Substitutions in a nanobody directed at a Photorhabdus bodei adhesin

The binder covers a surface of the Photorhabdus bodei adhesin formed by a short turn between two strands and a neighbouring helical stretch. The target sequence shown may be a single domain of the protein. All structures and binding effects here are computed predictions, and experiments might show otherwise.

Target: MESKAYDSRLPIPEVTKASNGFEIKSNTKHTPGAQGFRPNAGVEPRNSLELFERSIPTKDPKIRLSIDSQGDIHRFFNESKDGTGAFHWSGSSGDKNNALGNRELKNFNKEIKELRNKK

Starting nanobody: QVQLAESGGGLVQAGGSLRLSCAASGRPFETLFTGWFRQAPGKERDFVAGIFWDGSDPYYADSVKGRFTITRDNYKNTLYLQMDSLKPEDTAVYYCKGFFYFEEDDTFEIVWGQGTLVTVSS

Predicted structure:
């Protein structure tokens, strides 16, 4: 990570019911300074709850996507095999350490077309 | 594919102005997003300003609101950044970014330009 100051608190420290009806919690591997942080896993934005609340479903029911005001796609993932678990932020197209690449974005081209009106 | 080429950078005194251009060329594309980012030495690349395809008002970073203006010319496929009231802290390499759709192969791609250096002296 660069030398700029960062907030070591999780963006979403507890399981939170979002306005879209799904639950979300930050994974510690994505927050600099949190226990379990992994520098190459990508950095969750501080406004990830807001981004999740605007997210849309994809063809994969474990994955939801949103787009931010900087033109970046954000991915949220539900690890539960039965779909009852919480989502967590799992990457973005703008992350310098673990960016979603053009190959990954190709899988969701229909969803990305839908997102163009939901920034 | 598509290439983005920035121009217009240079050395300017504090309080001055510059206009950056970013020309897009290559195979046919539709634009979802275009914007300007900047990277100062030793820092991460930061958002400056952006425009979405849907015609909504441009987005600006708080640090440049009221001083910078982003515009787009769809005939020339060129994005502009008018930078007024420049400060030494605006010194950075400025990059343009495009998020494009290619109907030919039904794909989206994110493309970056090579960057143009802006140096603001006191």
């Amino acid at each position: 990570m660069e030398s700029k100051a960062y907030d070591s608190r999780l963006p979403i420290p507890e399981v939170t019911k979002a306005s879209n009806g799904f639950e979300i919690k930050s994974n510690t591997k994505h927050t600099p300074g949190a226990q379990g942080f992994r520098p190459n896993a990508g950095v969750e934005p501080r406004n990830s709850l807001e981004l999740f609340e605007r997210s849309i479903p994809t063809k994969d029911p474990k994955i939801r996507l949103s787009i931010d005001s900087q033109g970046d796609i954000h991915r949220f993932f539900n690890e539960s095999k039965d779909g009852t678990g919480a989502f967590h932020w799992s990457g973005s197209s703008g992350d310098k350490n673990n960016a979603l690449g053009n190959r990954e974005l190709k899988n969701f081209n229909k969803e990305i077309k839908e997102l163009r009106n939901k920034k | 594919q598509v290439q983005l080429a920035e121009s217009g950078g240079g050395l300017v005194q504090a309080g001055g102005s510059l206009r950056l251009s970013c020309a897009a060329s290559g195979r046919p594309f539709e634009t979802l997003f275009t914007g300007w980012f900047r990277q100062a030495p030793g820092k991460e690349r930061d958002f400056v300003a952006g425009i979405f395809w849907d015609g909504s008002d441009p987005y600006y970073a708080d640090s440049v609101k009221g001083r910078f203006t982003i515009t787009r010319d769809n005939y020339k496929n060129t994005l502009y950044l008018q930078m007024d009231s420049l400060k030494p802290e605006d010194t950075a390499v400025y990059y343009c970014k495009g998020f494009f759709y290619f109907e030919e192969d039904d794909t989206f791609e994110i493309v970056w330009g090579q960057g143009t250096l802006v140096t603001v002296s006191s």

Numbering is sequential along each chain and follows no antibody scheme. All substitutions are in the binder. Each round is compared with the parent sequence, the best design up to that point.

Following p.Phe33Asp and p.Trp53Gln in round 1, the target is predicted to be bound far worse than by the starting sequence. In the parent, CDR1 Phe33 rests on target Gln70 and Gly71, and CDR2 Trp53 on target Arg116. The variant has no reliable pose. Losing aromatic surface is a plausible cause, but the two effects cannot be separated.

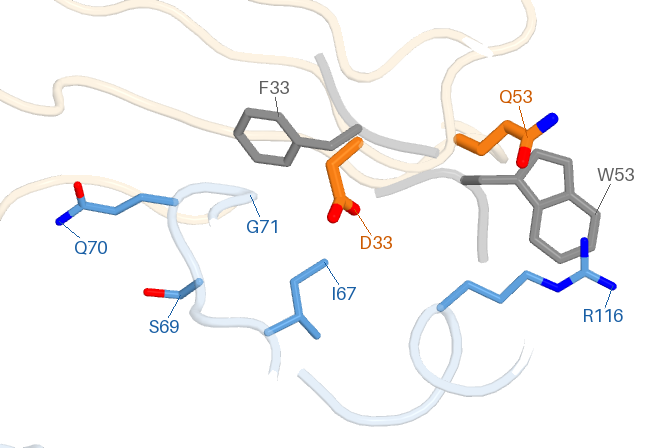
Substitutions p.Phe33Asp and p.Trp53Gln are laid onto the parent pose near target Gln70, Gly71 and Arg116, with old side chains gray, new ones orange and target residues blue. The close-ups each come from a single predicted structure, whose polar contacts are dashed; the text counts only contacts that most of the models share.

In round 2, following p.Leu32Ile and p.Glu103Met, predicted binding is enhanced. Binder Ile32 lies against target Arg116 as leucine did, and neither residue at CDR3 position 103 touches the target consistently. Binder Glu30 gains a salt bridge to Arg116, which may explain the improvement, though neither substitution can be credited alone. Both enter the parent sequence.

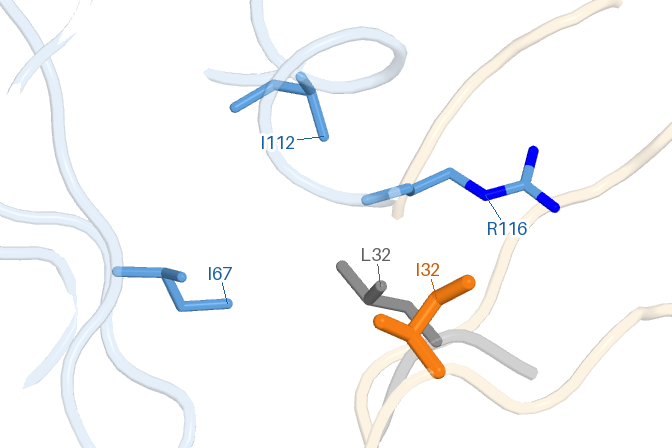
Substitution p.Leu32Ile is shown with target Ile67, Ile112 and Arg116.

In round 3, p.Tyr101Asn is a large predicted loss for binding. The binder's tyrosine lies along target Lys113, which the shorter asparagine only grazes. Despite some new packing elsewhere, the binder also loses hydrogen bonds to target Gly71 and Asn102 and the salt bridge from its Asp54 to target Lys119. The ring probably steadies CDR3 against the helix.

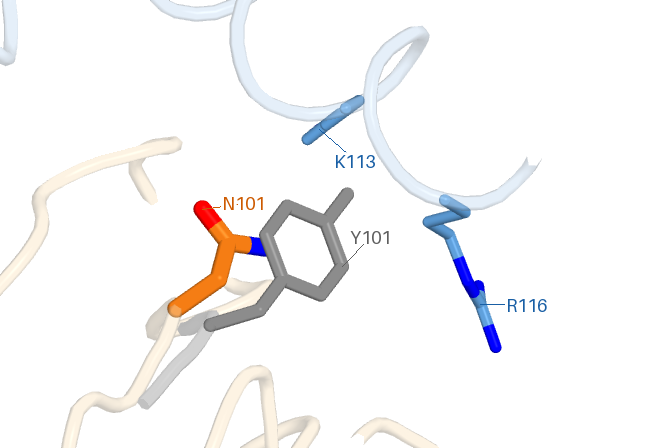
Substitution p.Tyr101Asn is shown with target Lys113 and Arg116.

Round 4 tries p.Phe33Tyr and p.Thr107Arg; modelled binding drops. Binder Tyr33 keeps the contacts with target Gln70 and Gly71 and adds a hydrogen bond to the backbone of Ser69. Binder Arg107 gives up threonine's packing on target Lys106 and only brushes Asn102, while binder Ile110 loses its hold on target Asn102 and Leu105. The added hydrogen bond does not make the pair favorable, and either substitution could be responsible.

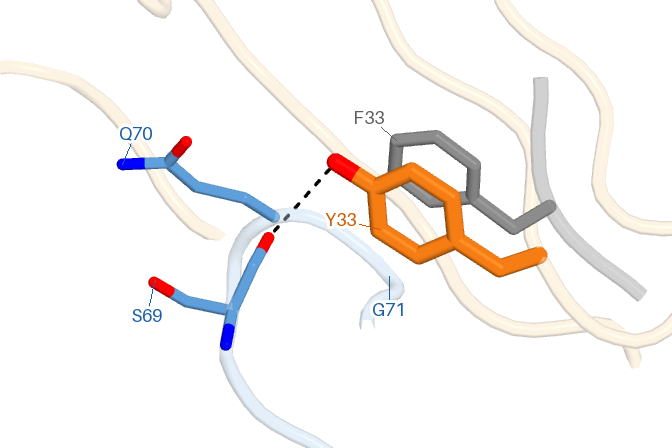
Substitution p.Phe33Tyr is shown with target Ser69, Gln70 and Gly71.

Following p.Tyr59Met and p.Lys97His in round 5, the target is expected to be bound far worse than by the parent sequence. Binder Tyr59 rests on target Ser69, while binder Lys97 forms a salt bridge with target Asp72 and hydrogen bonds to the backbone of Gln70 and Gly71. The variant cannot be placed with confidence. Histidine, shorter and mostly uncharged, is unlikely to reproduce lysine's bonds, though the loss of Tyr59 may also contribute.

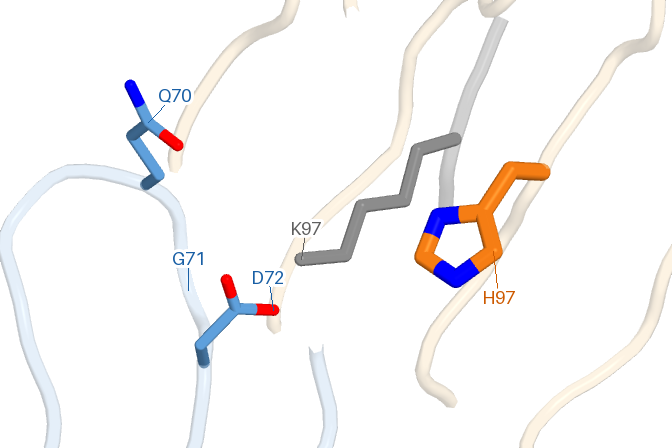
Substitution p.Lys97His is shown with target Gln70, Gly71 and Asp72.

Following p.Phe52Trp in round 6, predicted binding is sharply reduced. CDR2 Phe52 fits against target Ile67, Ser69 and Lys119, whereas the tryptophan variant has no dependable pose. The larger ring may not fit this space.

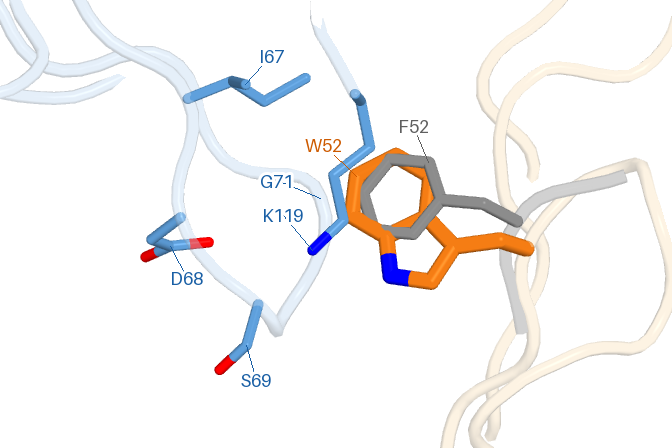
Substitution p.Phe52Trp is shown with target Ile67, Ser69 and Lys119.

In round 7, p.Glu30Ser is a predicted loss for binding. The binder's glutamate pairs with target Arg116, but the short, neutral serine makes no lasting contact. This single substitution suggests that the salt bridge is useful.

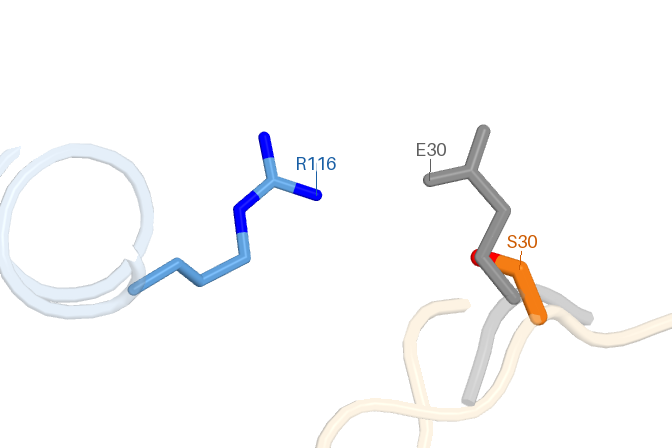
Substitution p.Glu30Ser is shown with target Arg116.

Round 8 tries p.Phe99Ser and p.Tyr101His; modelled binding falls steeply. CDR3 Phe99 covers a hydrophobic patch of target Ile67, Ile73 and Ile112, whereas serine only skims Gly71. Binder His101 still lies against target Lys113, whose salt bridge passes from binder Asp106 to Glu30. Uncovering the isoleucines is the likelier cause, although neither substitution is tested alone.

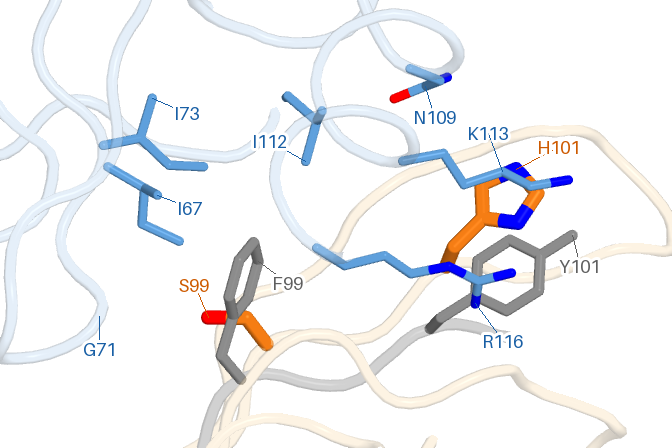
Substitutions p.Phe99Ser and p.Tyr101His are shown with target Ile67, Gly71, Ile73, Ile112 and Lys113.

Following p.Asp54Glu and p.Lys97Thr in round 9, the target is predicted to be bound much more weakly than by the parent sequence. Binder Asp54 pairs with target Lys119, and binder Lys97 with target Asp72, but no trustworthy pose emerges for the variant. Glutamate preserves the charge at position 54, while threonine removes both charge and reach at 97, making the latter the stronger suspect.

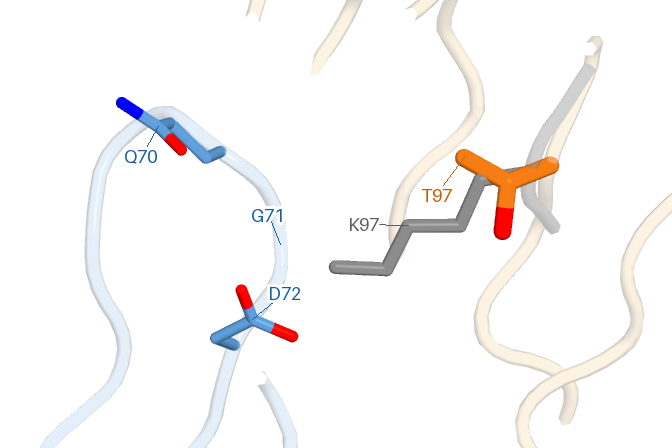
Substitution p.Lys97Thr is laid onto the parent pose beside target Gln70, Gly71 and Asp72.

Following p.Ser56Leu in round 10, predicted binding is essentially unaltered, and the parent sequence is retained. Either side chain makes only glancing contact with target Lys119. Binder Asp54 loses its salt bridge to that lysine, and binder Lys97 its hydrogen bond to target Gly71, so these particular bonds appear dispensable.

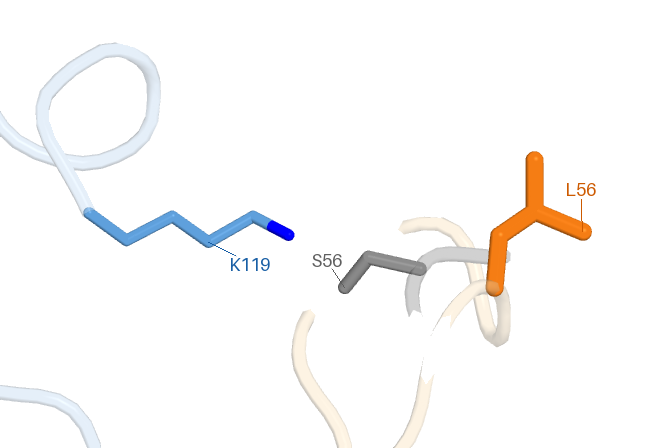
Substitution p.Ser56Leu is shown with target Lys119.

In round 11, p.Phe99Leu is a predicted gain for binding. Of the target isoleucines that phenylalanine covered, leucine keeps Ile73, and the pose shifts. Binder Ile32 now reaches target Ile112, binder Trp53 hydrogen-bonds to the backbone of target Arg116, and binder Glu30 replaces Asp106 in pairing with target Lys113. Contacts with target Lys106 and the Gly71 backbone are lost. A smaller side chain that remains hydrophobic, unlike serine, may let the binder settle more favorably. This variant becomes the parent sequence.

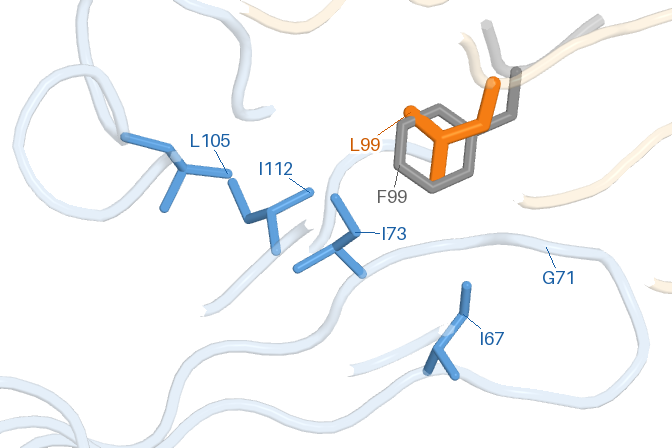
Substitution p.Phe99Leu is shown with target Ile67, Ile73 and Ile112.

Round 12 tries p.Phe52Leu and p.Phe108Val; modelled binding declines. Binder Leu52 preserves the contact with target Ile67. CDR3 Phe108 spans target Asn102, Leu105 and Ile112, while valine touches Asn109 and Ile112, its backbone hydrogen bond moving from Asn102 to Asn109. Binder Ile110 takes over the vacated contacts, but binder Trp53 loses its hydrogen bond to target Arg116. Valine may cover the helix too sparsely, though an effect of Leu52 is not excluded.

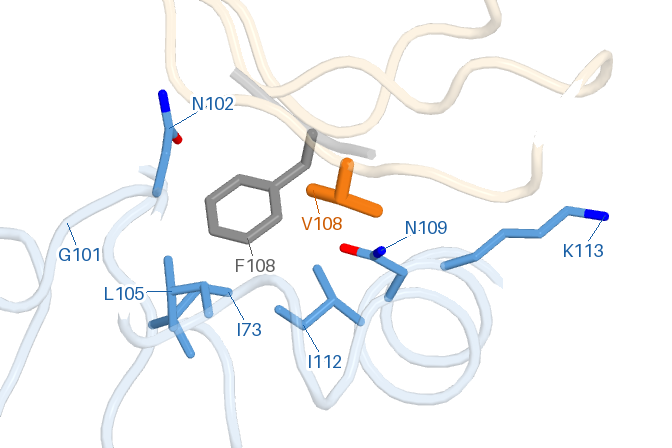
Substitution p.Phe108Val is shown with target Asn102, Leu105, Asn109 and Ile112.

Following p.Phe33Gln in round 13, the target is expected to be bound far worse than by the parent sequence. Without the binder's ring against target Gln70 and Gly71, no convincing pose is found. Glycine leaves the backbone exposed, which probably suits a flat ring better than a flexible polar chain. Of the variants at position 33, only tyrosine retains a pose.

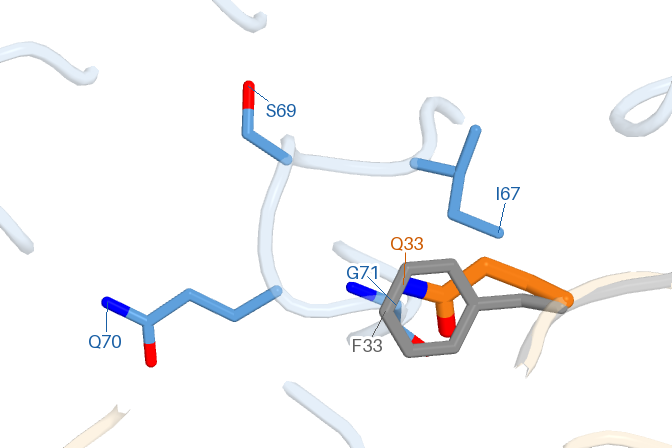
Substitution p.Phe33Gln is laid onto the parent pose beside target Ser69, Gln70 and Gly71.

Following p.Trp53Leu in round 14, predicted binding is about the same, and the parent sequence stays. Binder Trp53 packs against target Arg116 and bonds to its backbone, while leucine scarcely reaches it. Possibly in compensation, the backbone of binder Thr31 bonds to Arg116 and binder Phe52 gains contact with target Ser69.

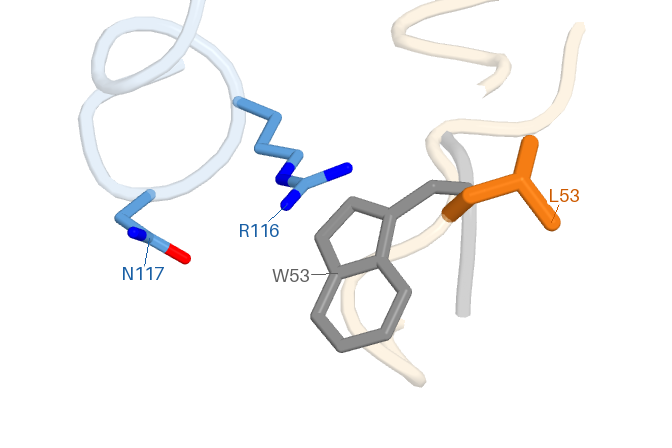
Substitution p.Trp53Leu is shown with target Arg116 and Asn117.

In round 15, p.Lys97Pro is a large predicted loss for binding, with no reliable pose. Proline can supply neither the binder lysine's salt bridge to target Asp72 nor its hydrogen bond to the Gln70 backbone. It may also distort the base of CDR3, but the similar outcomes with histidine and threonine are consistent with a need for lysine's charge and reach.

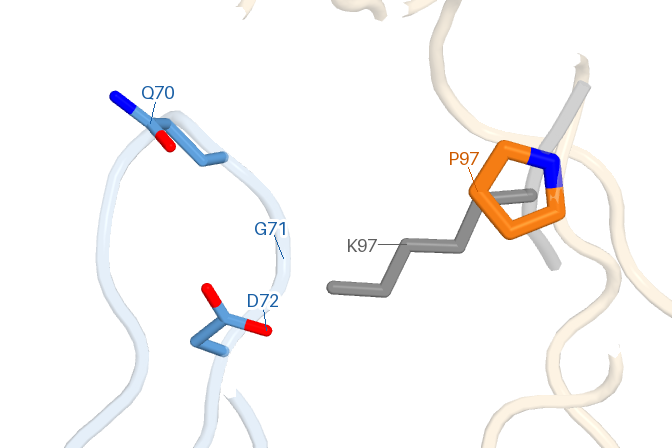
Substitution p.Lys97Pro is laid onto the parent pose beside target Gln70, Gly71 and Asp72.

The best design is the round 11 variant, carrying p.Leu32Ile, p.Phe99Leu and p.Glu103Met. It is predicted to bind far better than the starting nanobody, with moderate confidence in the modelled interface.

Final nanobody: QVQLAESGGGLVQAGGSLRLSCAASGRPFETIFTGWFRQAPGKERDFVAGIFWDGSDPYYADSVKGRFTITRDNYKNTLYLQMDSLKPEDTAVYYCKGLFYFMEDDTFEIVWGQGTLVTVSS

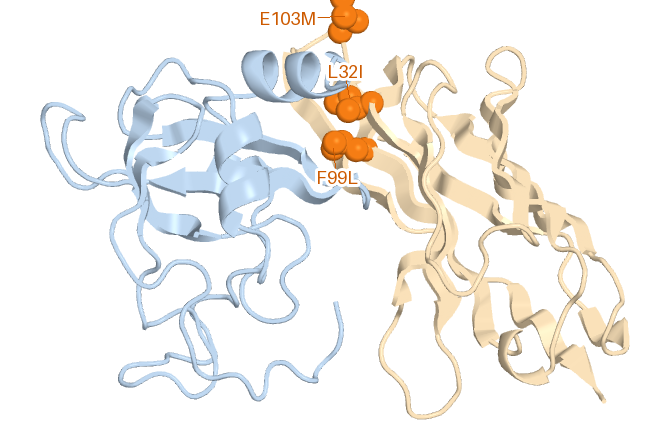
The final complex is shown with the target pale blue, the binder pale orange and side chains that differ from the start as orange spheres.

At the target's turn, the predictions favor a binder with Phe33 against Gln70 and Gly71, and a long, positive Lys97 reaching Asp72 and the Gln70 backbone. The adjacent hydrophobic patch suits binder Phe52 on target Ile67 and a medium-sized hydrophobic residue, Leu99, on target Ile73. Along the helix, they favor an acidic Glu30 facing target Lys113 and Arg116, Ile32 against target Ile112 and Arg116, and a ring at 101 against target Lys113. A bulky Phe108 over target Leu105 and Ile112 is probably preferred too. Binder positions 53 and 56 tolerate leucine without predicted benefit. The changes to avoid are replacing Lys97, exchanging Phe33 for a non-aromatic polar residue, enlarging Phe52 to tryptophan, and placing small polar residues at 30, 101 or, probably, 99.